Biochemist: An arginine stands beside a hydrophobic patch on the helical face of our target, a bacterial PIN domain nuclease. The binder is a nanobody, numbered sequentially along its chain rather than by an antibody scheme.

The target is: MKDKVFIDTNIFVYAFLKNKSNRIEFQKNKCARELLKNLSNNNINTISTQVCGEYYSALSKYKIPDKTIQQSLDSILEATKVQAITKNSIIKCLSLKNKYNYSYWDSLILSSALESGSSILYSEDMQNNQIINGHLTIKNPFYEILL

The starting binder is: QVQLVESGGGPVEAGGSLRLSCAASGRTFGRYAMAWFRQAPGKEREFLSVLNLIFVETSIADSVKGRFTMSRDPAKITVYLQMNGLKPEDTAVYYCAAAGLLSDSEPSIPEKYDDWGQGTQVTVSS

The predicted pose of the binder on its target:
């Protein structure tokens, strides 16, 4: 039985965008692609409807053609389990925000990751190795790149 | 867990064109790549093309570059191989394959693909 993990938006964005002229961004691209390769073979990969919207918006800002963005997002939807954001997601989000003092949007990611039953959340924006509610561990796959 | 069904093969005259289709069905989390291979009699399977579904990136083997093109149906998990300028040496069984995300050197390695179609015969007459 494969373990369930939750993947935050920027993992997919870094994996999509190759910027060979920026050393740090290209290192993140390679790191994100290697992570997704490992997860695709060993895990059940979960995202939320928030991740979908953020991915679309991020790629639009980089002027990726809309047809290409839609094809990529369609493939992600087929390749992952998608957690819907509900009223209960929002209620839990506010509780997590008060408890851990993250932004609203990061707290909504936490809420979705917990609701999905994931054991690991891969995210750049949150504290590496922090344990949320005793059973969700945050992992920043880029932690060592900027050291 | 992905079921792959190829179609579109058959006899064709040299210089002609064929479009192969591979329809994917079933549910498979973590499937990020689909590829075309072929196998001529007495030869090993030859890599032709791979499409990374998540990054919308295509690679194609040098032996068929400029003649073969891989694409995807935007509305469903179906990939195509458009084959133009067909030659008798293109005669082979053509296979569709699926895998998770592959590194740059892995697309040509058949053992890296978890799922395979039944194959469709392409026969090019002179």
């Amino acid at each position: 039985m494969k373990d369930k993990v939750f993947i935050d938006t920027n993992i997919f964005v870094y994996a999509f965008l190759k910027n060979k002229s920026n050393r740090i961004e290209f290192q993140k691209n390679k790191c994100a692609r290697e992570l997704l390769k490992n997860l695709s073979n060993n895990n059940i990969n979960t995202i939320s409807t928030q991740v979908c919207g953020e991915y679309y918006s991020a790629l639009s800002k980089y002027k990726i053609p809309d047809k290409t963005i839609q094809q990529s997002l369609d493939s992600i939807l087929e390749a992952t389990k998608v957690q819907a954001i509900t009223k209960n997601s929002i209620i839990k989000c506010l509780s997590l925000k008060n408890k851990y003092n993250y932004s609203y949007w990061d707290s909504l990611i936490l809420s979705s990751a917990l609701e999905s039953g994931s054991s690991i959340l891969y995210s750049e924006d949150m504290q590496n190795n922090q344990i949320i509610n005793g059973h969700l561990t945050i992992k920043n796959p880029f932690y060592e790149i900027l050291l | 867990q992905v079921q792959l069904v190829e179609s579109g093969g058959g006899p064709v005259e040299a210089g002609g064109s064929l479009r192969l289709s591979c329809a994917a069905s079933g549910r498979t989390f973590g499937r990020y790549a689909m590829a075309w291979f072929r196998q001529a009699p007495g030869k090993e399977r030859e890599f032709l093309s791979v499409l990374n579904l998540i990054f919308v990136e295509t690679s194609i083997a040098d032996s068929v570059k400029g003649r073969f093109t891989m694409s995807r149906d935007p509305a469903k998990i179906t990939v195509y191989l458009q084959m133009n300028g067909l030659k008798p040496e293109d005669t082979a069984v053509y296979y569709c394959a699926a895998a998770g995300l592959l590194s740059d050197s892995e697309p040509s390695i058949p053992e890296k693909y978890d799922d395979w179609g039944q194959g469709t015969q392409v026969t090019v007459s002179s």

Structural biologist: All the structures and binding outcomes here are computed, not measured.

Biochemist: Does T28I/F55V in the binder impair binding?

Structural biologist: Yes, predicted binding is impaired, so the start remains the current lead. Its F55, in CDR2, rests against target A15, F16, R33 and L36, while T28 in CDR1 grazes target E78 and A79. The mutant cannot be placed reliably, so the contacts don't reveal which change hurts.

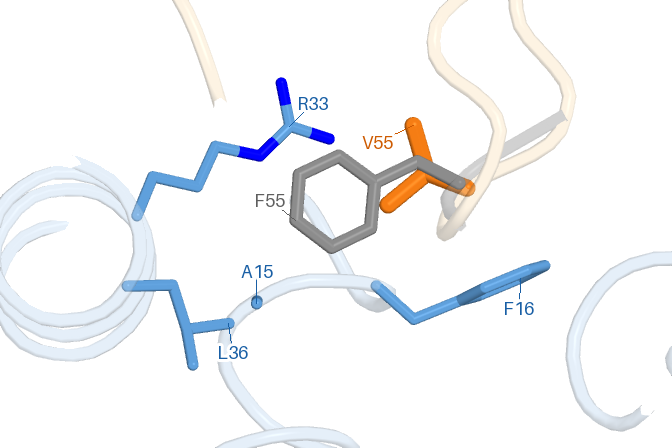
F55V beside target A15, F16, R33 and L36, with the old side chain gray, the new one orange and target residues blue. Each close-up shows one of several predicted models, with close polar atoms joined by dashes; some don't hold up in repeat predictions, and the text doesn't count them.

Biochemist: True or false: Y32L/A33T and the current lead bind about equally?

Structural biologist: False; the mutant is predicted to bind better and becomes the current lead. In CDR1, Y32 meets target S40 and A79, whereas L32 keeps only A79. Position 33 makes no lasting contact either way, and binder S103 gains a hydrogen bond to target K37. The smaller leucine may let the loops settle differently, but neither change is tested alone.

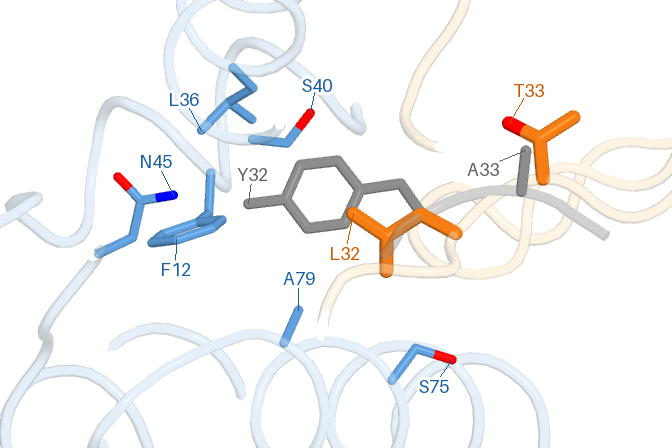
Y32L/A33T with target L36, S40 and A79.

Biochemist: Does G30N/I54E push affinity up or down?

Structural biologist: Far down, in the prediction. Binder G30 has no stable contact, but I54 lies against target I76 and hydrogen-bonds through its backbone to S72. No dependable pose emerges for the mutant. Burying a charge beside I76 could be costly, as could losing glycine's flexibility.

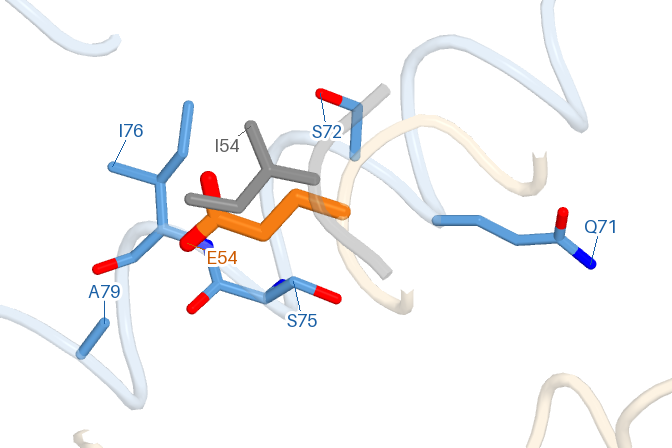
I54E laid onto the earlier design's pose, near target S72, S75 and I76.

Biochemist: Characterise the binding outcome of G30I/D104S.

Structural biologist: Impaired binding, as modelled. D104 in CDR3 forms a salt bridge with target K30 that serine cannot replace. Position 30 stays out of steady contact, while binder F29 leaves target A79. Either loss might contribute.

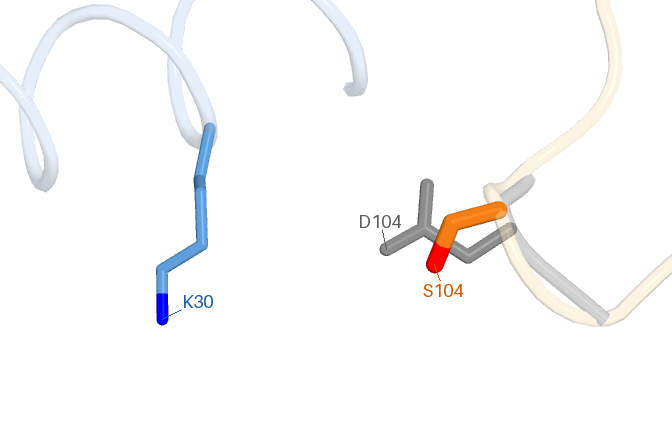
D104S with target K30.

Biochemist: Would the binder bind better or worse after G100V/L101I?

Structural biologist: Worse, the prediction says. In CDR3, position 100 still skims target S40 and N41, and 101 still sits against L36 and K37. Binder D104 even gains a salt bridge to target K18, so the contacts leave the decline unexplained.

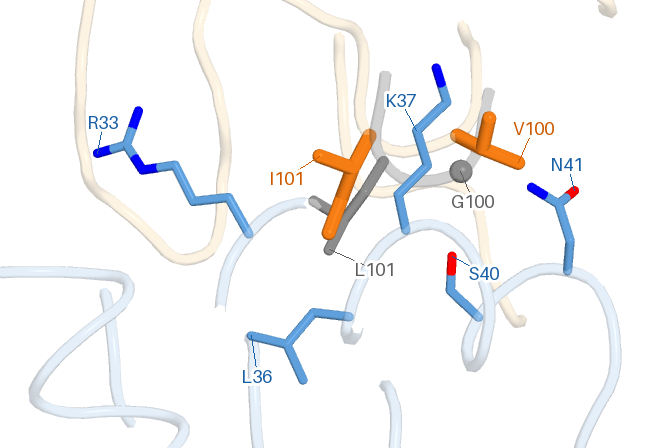
G100V/L101I near target L36, K37, S40 and N41.

Biochemist: Relative to the current lead, is V56L a tighter or a looser binder?

Structural biologist: Neither; computed affinity is about the same, and valine stays. Both side chains contact target T68, Q71 and S72, suggesting room for an extra carbon. Binder F55 picks up target F16 without evident benefit.

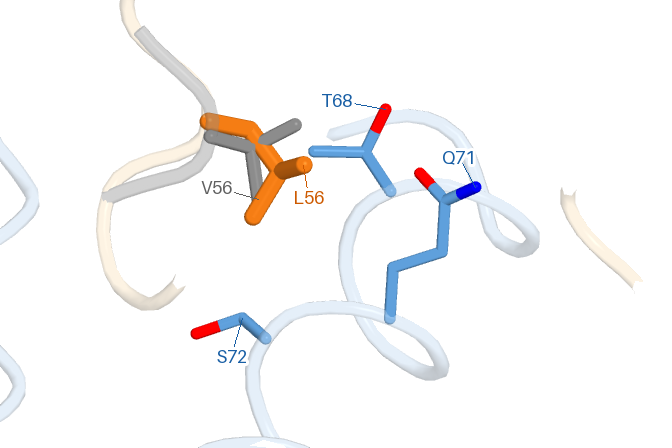
V56L with target T68, Q71 and S72.

Biochemist: Does F29E/V56I impair binding?

Structural biologist: No; predicted binding is left intact, though the mutant isn't carried forward. I56 keeps valine's partners. In CDR1, F29's packing against target A79 gives way to a glancing contact between E29 and target E78, and framework R72 loses its hydrogen bond to target S75. This lead appears to tolerate those losses.

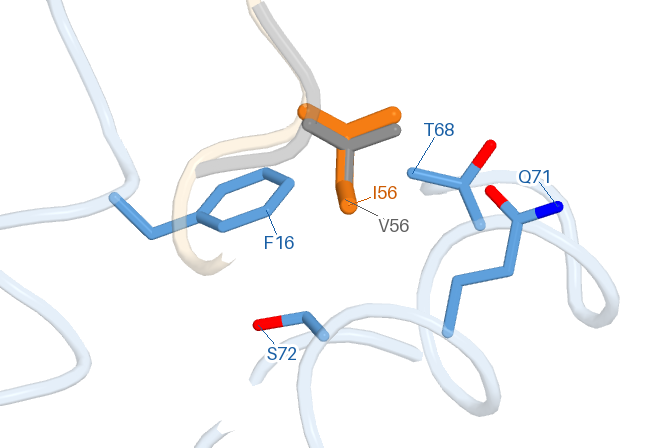
V56I near target F16, T68, Q71 and S72.

Biochemist: Suppose I claim that N52D/F55T and the current lead bind about equally. True or false?

Structural biologist: False; it binds better in the model and becomes the current lead. N52 has no steady partner, but D52 forms a salt bridge with target R33, as binder E57 gives up its own. T55 touches target F16 in place of phenylalanine's A15, R33 and L36. Binder I54 also reaches F16, F29 shifts from target A79 to K81, and G30 pairs backbones with A79, although L101 loses target K37.

A smaller residue at 55 may make room for the new charge pair. Yet small valine appears there in a mutant that fares worse, so I wouldn't credit size alone.

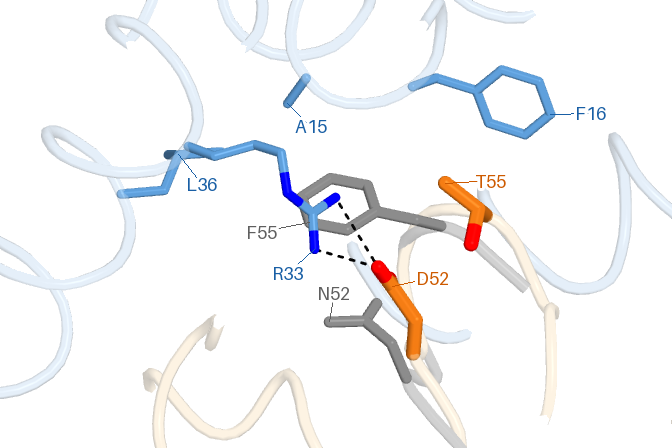
N52D/F55T with target A15, F16, R33 and L36.

Biochemist: In your view, does L101Y/D114T move affinity up or down?

Structural biologist: Down, by prediction. Y101 keeps leucine's contacts with target R33 and L36, adding K37 and hydrogen bonds to R33 and S40. But elsewhere in CDR3, position 114 loses its light touch on target N41, L102 its backbone bond to R33, and D104 its bridge to K30. The larger ring may gain contacts at its neighbours' expense.

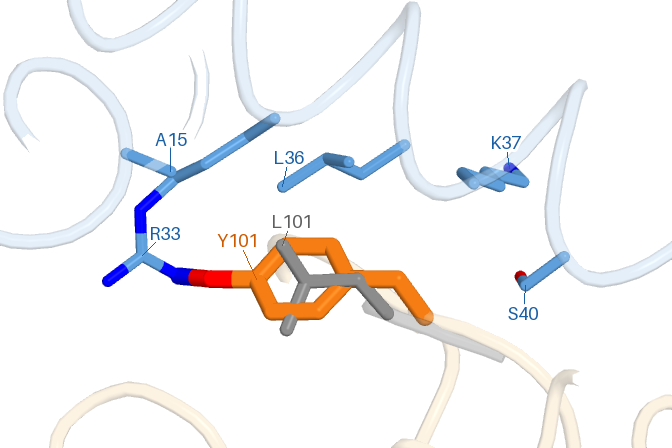
L101Y among target R33, L36, K37 and S40.

Biochemist: How would you characterise the outcome of K112E?

Structural biologist: Improved predicted binding, making this the current lead. K112 in CDR3 puts a positive charge near target K37, and glutamate turns that likely repulsion into a salt bridge. Binder R31 also gains hydrogen bonds to target N41 and the S40 backbone, while L32 reaches target L36. Here a single change earns the credit.

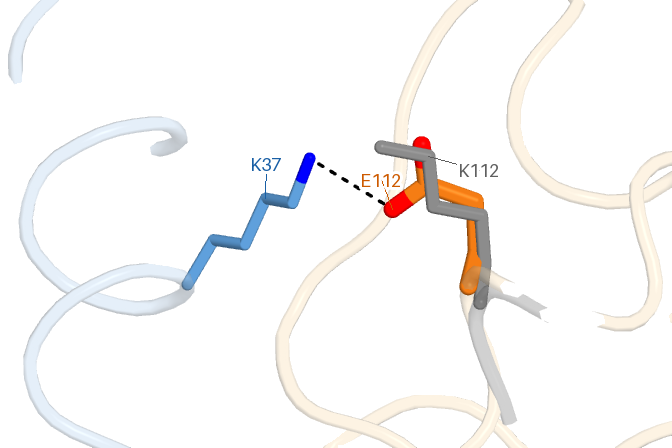
K112E with target K37.

Biochemist: Would binding be better or worse after F29L/R31V?

Structural biologist: Worse, as computed. F29 now nestles against target I44, T80 and K81, whereas L29 moves to L36, S40 and N45. V31 cannot make arginine's side-chain hydrogen bonds and only brushes target A79. CDR1 rearranges, gaining bonds through R27, T28 and L29 but losing G30's bond to A79 and L32's contact with L36, apparently a poor exchange.

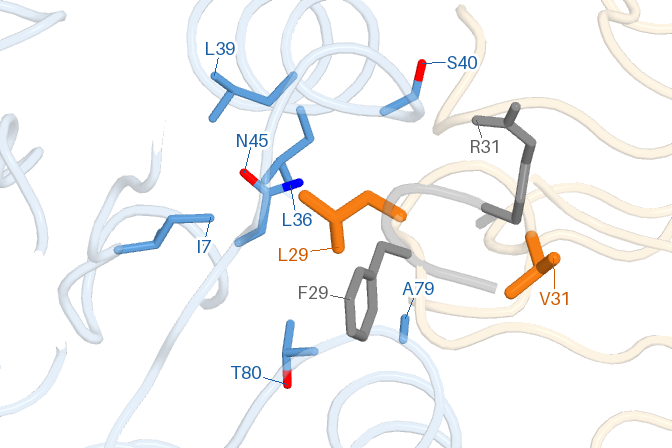
F29L/R31V, with the old binder laid onto the new pose, near target L36, S40, N45 and A79.

Biochemist: Is R31T/D104Y tighter or looser than the current lead?

Structural biologist: It is predicted to be far looser. D104 has no steady partner in this lead, while Y104 lies against target K18 and R33 and hydrogen-bonds to N29 and R33. However, T31 loses the bonds to target S40 and N41, and binder S103 and D114 lose theirs to R33 and N41. The ring seemingly cannot compensate for that polar network.

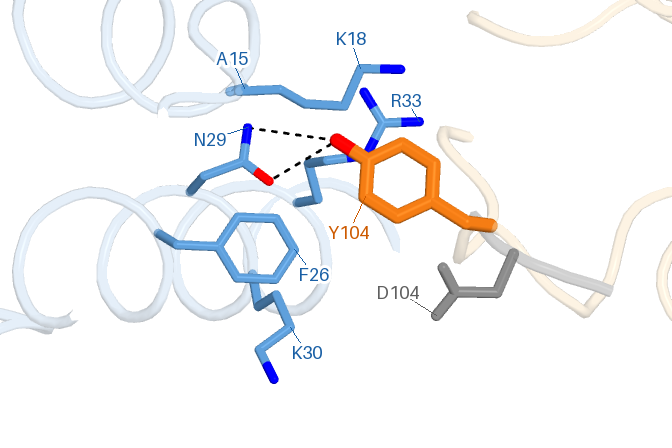
D104Y with target K18, N29, K30 and R33.

Biochemist: Does T55S/D104F impair binding?

Structural biologist: Yes, modelled binding is severely impaired. Lacking threonine's methyl group, S55 only grazes target F16 and T68. F104 and binder E57 both engage target K18, but S103 loses its bond to target R33. Poorer packing at 55, bulk at 104, or both could be responsible.

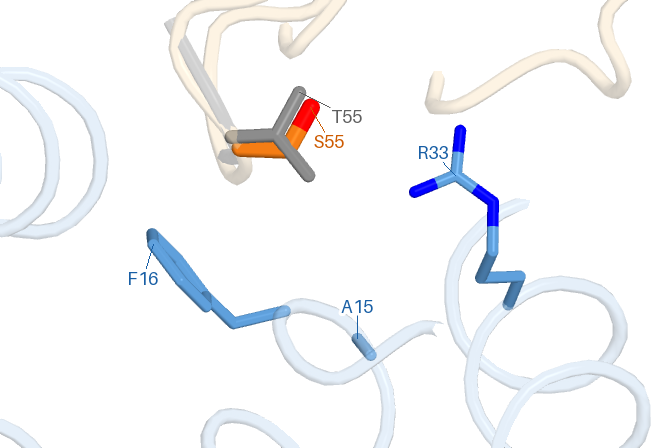
T55S beside target A15, F16 and R33.

Biochemist: True or false: L101Y/D114T, now made in the lead carrying E112, leaves binding about equal?

Structural biologist: False; it is expected to bind far worse. Y101 again adds a bond to target R33 and contact with K37. This time D114 has a hydrogen bond and packing with target N41 to lose, and binder R31 also releases S40 and N41. That may be why the same changes cost more here.

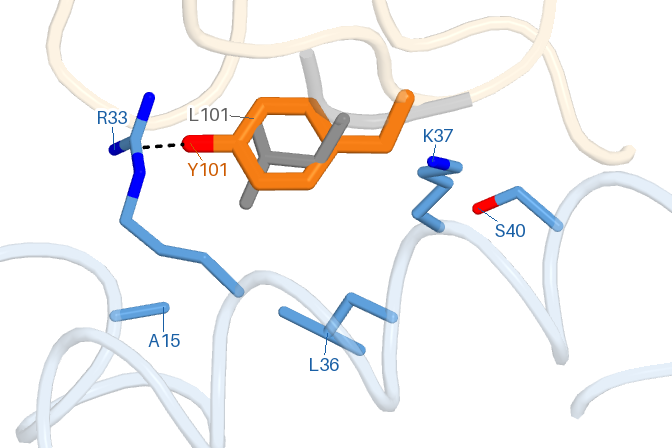
L101Y near target A15, R33, L36 and K37.

Biochemist: Which way does F29I/E106T push affinity?

Structural biologist: Down, in the model. Of phenylalanine's target partners, I29 retains only T80. In CDR3, T106 loses glutamate's packing and salt bridge with target K37. Binder D104 gains a bridge to target K18, while S103 lets go of R33. Either change could explain the decline.

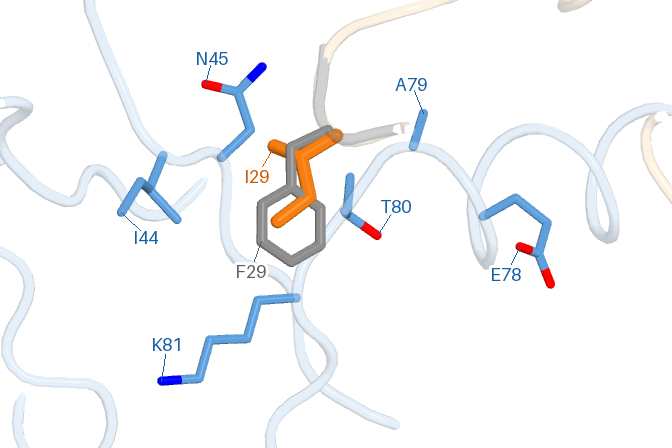
F29I with target I44, T80 and K81.

Biochemist: Characterise the outcome of F29D/I54F.

Structural biologist: Greatly impaired binding is predicted. F54 keeps isoleucine's contacts with target A15, F16, I76 and S72, and adds F12 and Y55. But D29 abandons target I44, T80 and K81 for A79, and binder R31, L32 and D114 lose contacts with S40, L36 and N41 respectively. Disruption of CDR1 is a plausible cause, though the larger ring might also shift the binder.

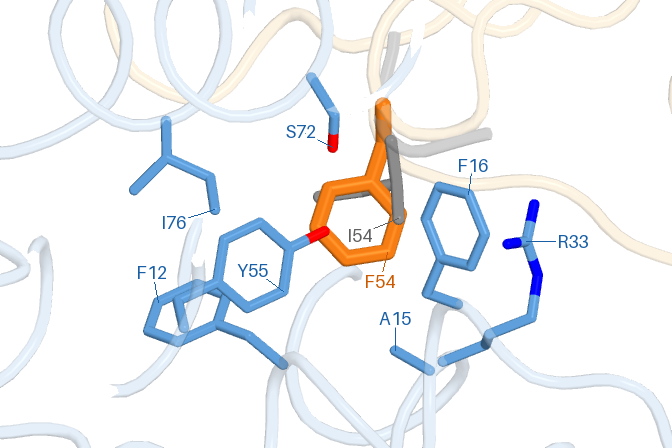
I54F among target F12, A15, F16, Y55 and I76.

Biochemist: Which design is best overall?

Structural biologist: The one carrying Y32L/A33T/N52D/F55T/K112E. It is predicted to bind far better than the start, with a confidently modelled interface.

Its sequence is: QVQLVESGGGPVEAGGSLRLSCAASGRTFGRLTMAWFRQAPGKEREFLSVLDLITVETSIADSVKGRFTMSRDPAKITVYLQMNGLKPEDTAVYYCAAAGLLSDSEPSIPEEYDDWGQGTQVTVSS

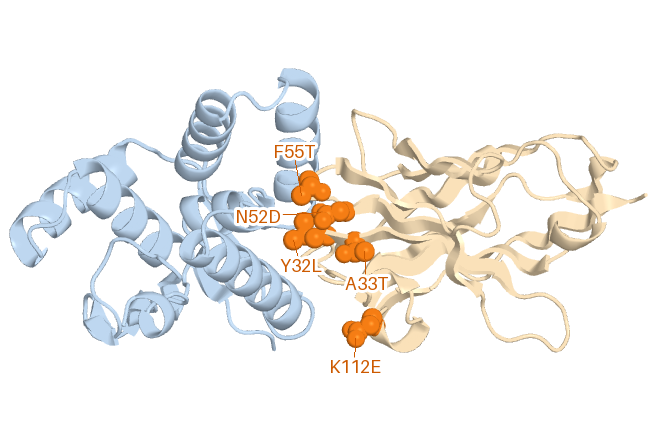
The whole final complex, with the target pale blue, the binder pale orange and side chains that differ from the start as orange spheres.

Biochemist: What does this target want from a binder?

Structural biologist: The predictions favor acidic side chains facing its basic helix: D52 for target R33, and E106 and E112 for K37, with K112E the clearest evidence. Around them they favor moderately sized packing residues: L32 and L101 against target L36, I54 and T55 against F16, and valine at 56, where leucine does about as well.

In the best design, aromatic F29 covers target I44, T80 and K81, although an earlier lead tolerates its loss. G30 bonds to the backbone of target A79, R31 to S40 and N41, and D114 to N41.

The predictions argue against a positive charge near target K37. More tentatively, because those changes come in pairs, they disfavor a charge at 54, aromatic rings at 101 or 104, and replacing G30 or R31. They favor preserving the existing polar network over adding contacts that disturb it.